Reading an antibody interface on cytochrome c oxidase assembly factor 4

The target is the mitochondrial cytochrome c oxidase assembly factor 4 homolog from Neoptera, possibly just one domain of it: MLDFWRKEEPKQDEDEDPVTRLMKQTGCLELHHEVQYCIAERKDWRLCQEEVKKFRSCMDAYNAKRKESLK

The starting binder is an antibody Fv with a heavy chain (HC) and a light chain (LC): VH: EVQLVESGGGLVQPKGSLKLSCATSGFTSSNDSMHWVRQAPGKDLEWVARIDNKAQNYATYYAASVKDRITISRDDSQSMLYLEMNSLRSEDTAMYYCVRENVRSFPGKTNFWGQGTTLTVSS VL: EIQMTQTTSSLSASLGDRVTISCRASQDIDNYLNWYQQQPDGAVKLLIYYAYMLRSGVPSRFSGSGSGTDYSLTITNLEQEDIATYFCQQRSEDPDTFGGGTKLEIK

The site is mostly helical. It offers hydrophobic side chains, including V19, V35, W45, V52, F55 and M59, among charged ones such as K43, D44, R46, R56 and D60. Binder residues carry an HC or LC label, and numbering runs sequentially along each chain rather than following an antibody scheme.

All structures and effects on binding here are computed, not measured. Each trial is compared with the reference, the best design so far, which is initially the starting Fv.

Trial 1 is LC D28E/Y32T. LC D28 forms a salt bridge with target R56, while LC Y32 rests against target W45 and V52 and hydrogen bonds to Q49. In this variant, the predicted interaction with the target weakens. No reliable pose emerges. Threonine probably cannot span what the tyrosine ring covers, but the longer acid may share the blame.

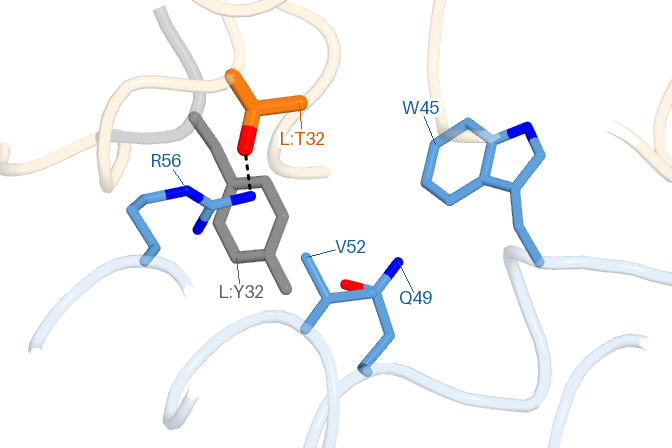
LC Y32T beside target W45, Q49, V52 and R56, with the old side chain gray, the new one orange and target residues blue. Here and below, any dashes link polar atoms that lie close in one sampled model; the discussion ignores those that don't recur across predictions.

Trial 2, HC P107S/LC D28E, replaces a CDR-H3 proline lying against target W45 and again lengthens the acid paired with target R56. The short version: likely much worse binding. The model cannot place the binder with confidence. Serine gives up proline's rigidity and nonpolar ring, which could unsettle the loop, though neither change is tested alone.

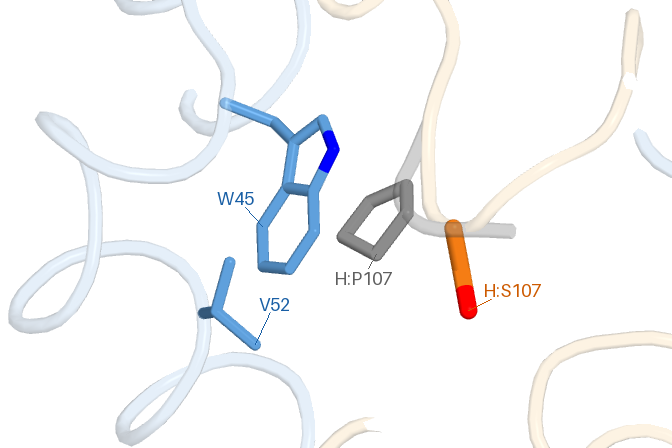
HC P107S laid onto the reference pose, with target W45 and V52.

Trial 3 is HC R50H. This CDR-H2 arginine leans on target R46, putting two positive charges close together. The variant's engagement with the target likely fades. Its pose is uncertain, so the explanation is tentative: the long arginine may provide packing or loop support that outweighs the repulsion.

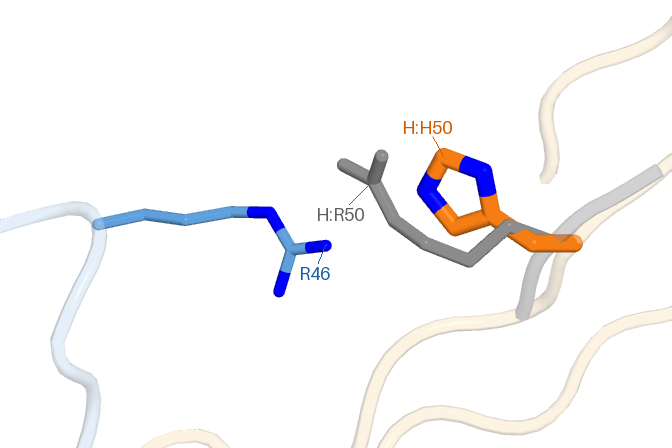
HC R50H laid onto the reference pose, with target R46.

Trial 4, LC Y32D, changes only the tyrosine that meets target W45, Q49 and V52. Predicted binding is down against the reference. Again there is no dependable pose. Aspartate, like threonine earlier, is short and lacks a ring, suggesting that this spot needs a broad face for the nonpolar residues and enough reach for the glutamine.

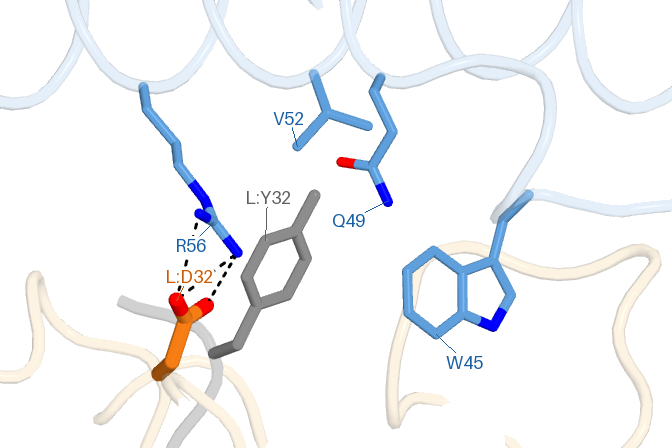
LC Y32D with target W45, Q49, V52 and R56.

Trial 5 is LC Y49R, at a framework tyrosine that only grazes target V19. In this variant, the modelled interaction weakens sharply. No convincing pose is found, and so light a contact hardly explains the loss. Tyrosine here commonly sits against CDR-H3, so it may be supporting the binder's own loops.

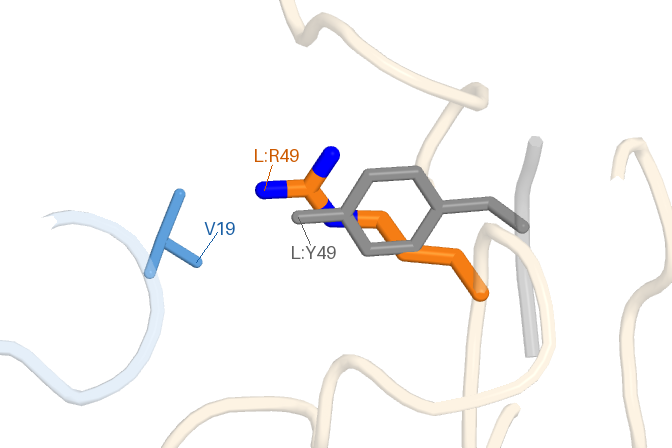
LC Y49R with target V19.

Trial 6 is HC S33K/F106I. HC S33 brushes target R46, and HC F106 nestles among target H32, V35 and F55. In short, binding is likely far worse. The complex has no trustworthy arrangement. Lysine would bring positive charge toward R46, and isoleucine may fill the phenylalanine's space poorly; either or both could be responsible.

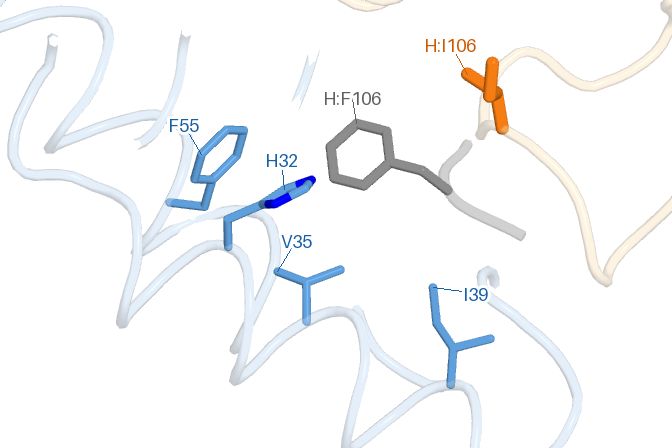
HC F106I laid onto the reference pose, with target H32, V35, I39 and F55.

Trial 7, LC D30W, replaces an aspartate that both lies against target R56 and forms a salt bridge with it. Engagement with the target likely drops. The prediction settles on no clear pose. Tryptophan removes the charge and adds considerable bulk, which may crowd this edge of the site.

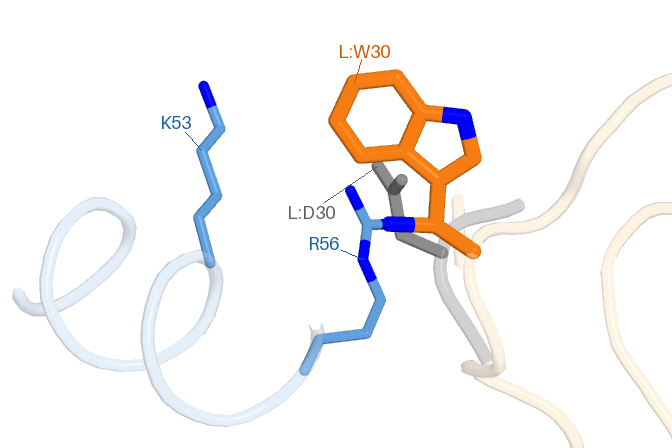
LC D30W with target K53 and R56.

Trial 8 is LC Y50L, at a CDR-L2 tyrosine pressed against target V52 and F55. Computed binding falls below the reference. The binder's placement is uncertain. Leucine is hydrophobic too, so the patch probably asks for something more specific, such as the flat shape and reach of tyrosine.

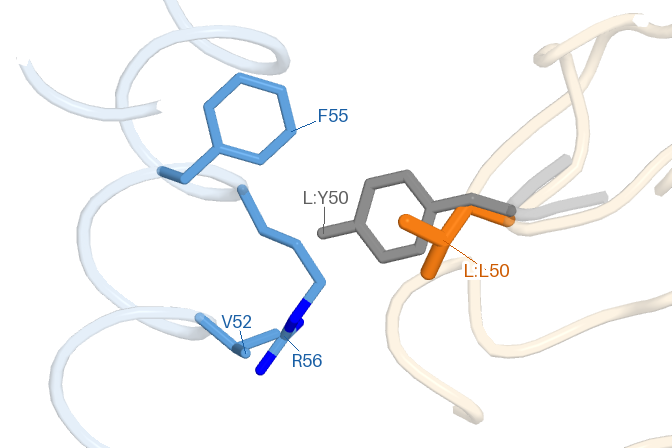
LC Y50L with target V52, F55 and R56.

Trial 9 is LC D30G/R91F. LC D30 is the aspartate paired with target R56, and LC R91, in CDR-L3, sits near the similarly charged target R46. In this variant, the predicted interaction strengthens, and it becomes the reference. The pose shifts, leaving LC G30 skimming target N63 and LC F91 without a steady partner. HC R104 now meets target I39, and the HC F106 backbone hydrogen bonds to target H32 and Q36. Meanwhile HC F106 loses its packing with H32, HC P107 leaves target W45, and LC D28 loses its bridge to R56.

Relief of the repulsion near R46 is a plausible reason, but the two changes cannot be separated. The aspartate at LC 30 is dispensable in this combination, which suggests that tryptophan's problem there is bulk.

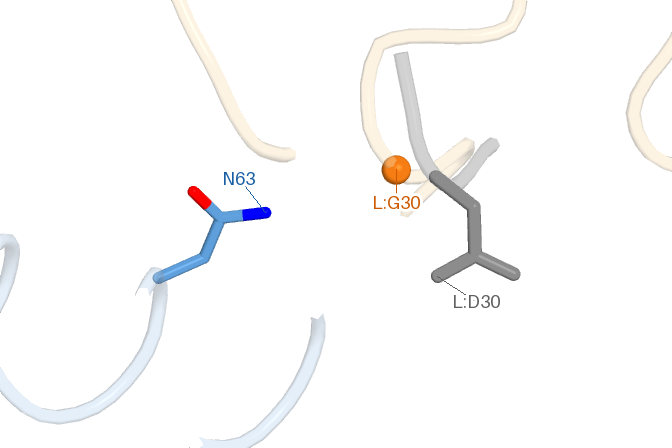
LC D30G with target N63, the earlier binder laid onto the variant's pose.

Trial 10 is HC T110S, removing a methyl group from a CDR-H3 residue with no stable target contact. The short version: likely much better binding, and this is the new reference. The serine has no steady contact either, but the pose moves again. HC F106 regains its packing with target H32, HC P107 returns to target W45, and LC D28 bridges to target R56 once more. HC F106 gives up its backbone bond to H32, and packing is lost between HC R50 and target R46 and between HC R104 and target I39. The effect appears indirect, perhaps because the smaller residue lets the loop settle differently.

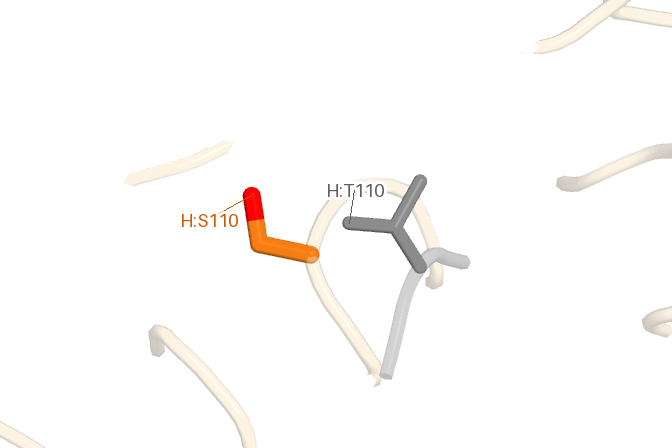
HC T110S, with no target residue near enough to draw.

Trial 11, LC Y50N, returns to the tyrosine covering target V52 and F55. The variant's engagement likely fades steeply. Asparagine makes no lasting target contact and the bridge from LC D28 to target R56 disappears, although HC Q56 gains a hydrogen bond to target D44. As with leucine, a smaller side chain seems unable to stand in for tyrosine, and a polar amide is a poor match for this greasy patch.

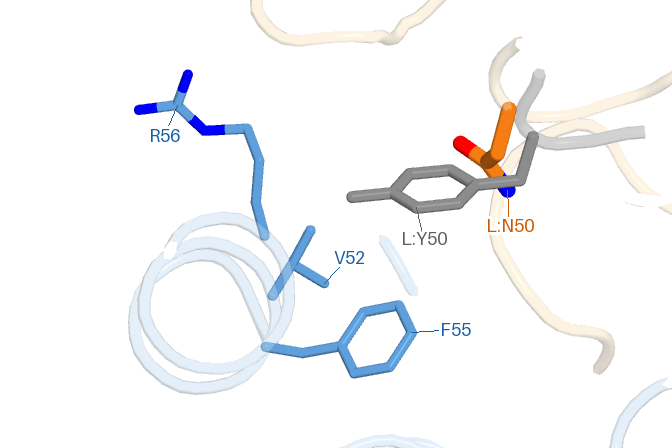
LC Y50N with target V52, F55 and R56.

Trial 12 is LC F91L. In the current reference, this phenylalanine sits against target W45. Predicted binding is far down. Leucine only just reaches the tryptophan. Since it is as uncharged as phenylalanine, avoiding repulsion seems to be only part of this position's job, with the ring supplying useful contact.

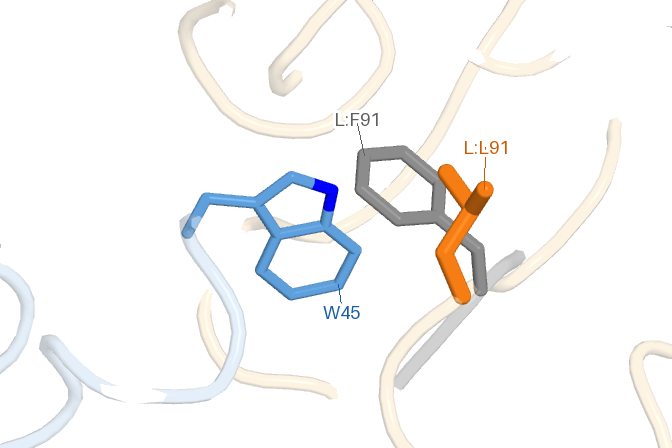
LC F91L with target W45.

Trial 13 is HC P107K/LC Y50F, changing the proline against target W45 and the tyrosine against target V52 and F55. In this variant, the expected interaction is much weaker. No credible pose results. Lysine, like serine earlier, may disturb a loop shaped by proline. LC F50 keeps the ring and loses only the hydroxyl, but this pairing cannot show whether that is tolerated.

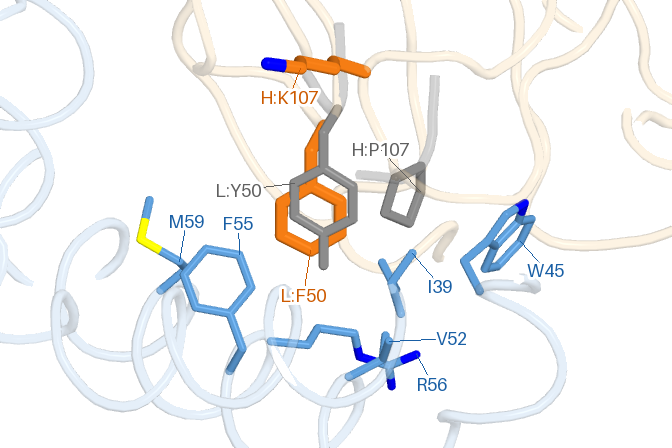
LC Y50F and HC P107K with target I39, W45, V52, F55, R56 and M59.

Trial 14, LC R55E, reverses the charge of a CDR-L2 residue that has no consistent target contact. In brief, binding is likely better, and the variant becomes the reference. Glutamate also lacks a steady partner, and the one addition is that HC R104 draws close to the like charge of target K43. These contacts do not explain the gain, which might come from longer-range electrostatics or from interactions within the binder.

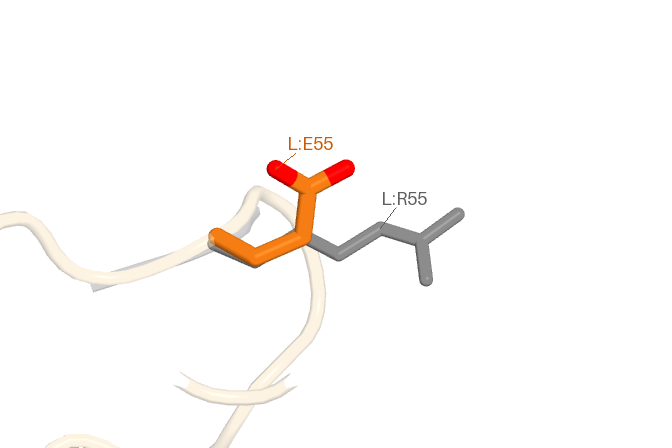
LC R55E, with no target residue within drawing range.

Trial 15 is LC Y49N/F91W, replacing the tyrosine at the fringe of target V19 and the phenylalanine against target W45. Engagement likely falls a long way. The pose shifts, and neither new residue holds a target contact. HC R50, Q56 and R104 pick up packing with target R46, L47 and I39 respectively, while HC R104 leaves target K43 and HC F106 leaves target H32. Tryptophan may be too large, or the loss of LC Y49 may again remove support; the trial cannot say which.

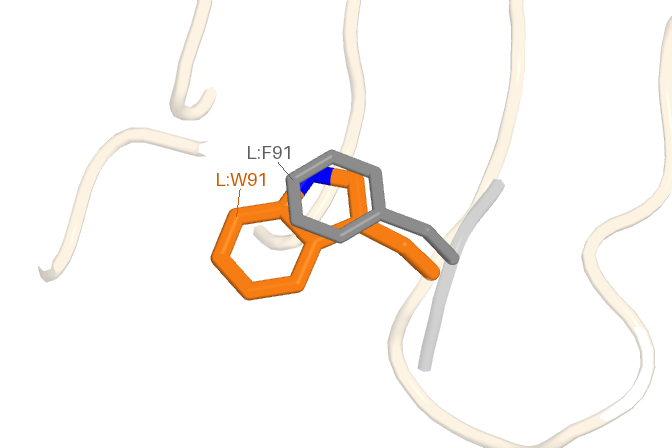
LC F91W, the earlier binder laid onto the variant's pose, with no target residue close enough to draw.

The best design is the one from trial 14, carrying HC T110S and LC D30G/R55E/R91F. It has a confidently modelled interface and is predicted to bind far better than the start: VH: EVQLVESGGGLVQPKGSLKLSCATSGFTSSNDSMHWVRQAPGKDLEWVARIDNKAQNYATYYAASVKDRITISRDDSQSMLYLEMNSLRSEDTAMYYCVRENVRSFPGKSNFWGQGTTLTVSS VL: EIQMTQTTSSLSASLGDRVTISCRASQDIGNYLNWYQQQPDGAVKLLIYYAYMLESGVPSRFSGSGSGTDYSLTITNLEQEDIATYFCQQFSEDPDTFGGGTKLEIK

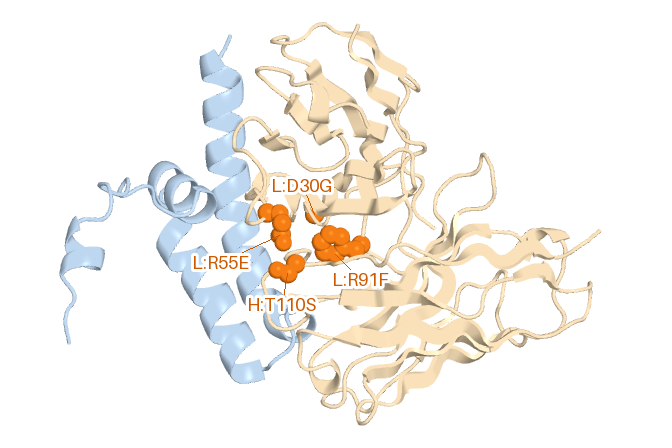
The whole final complex, with the target pale blue, the binder pale orange and side chains that differ from the start as orange spheres.

The predictions favor a binder that covers this target's nonpolar residues with well-fitted rings. Target W45 is the hub, met by LC Y32, LC F91 and HC P107, while LC Y50 covers target V52 and F55, and HC F106 lies among target H32, V35 and F55. Single changes support tyrosine at LC 32 and 50 and phenylalanine at LC 91; the case for HC F106 and P107 rests on paired changes. Around this core, the model keeps acids facing target arginines, HC E101 at R46 and LC D28 at R56, along with hydrogen bonds from HC E101 and the HC V103 backbone to target W45, though their individual worth is untested.

The predictions argue against shrinking the central aromatics, putting bulk at LC 30, or assuming that LC Y49 and HC R50 are expendable because their contacts look faint or repulsive. They favor glycine at LC 30 together with phenylalanine at LC 91 and, just outside the contact surface, serine at HC 110 and glutamate at LC 55.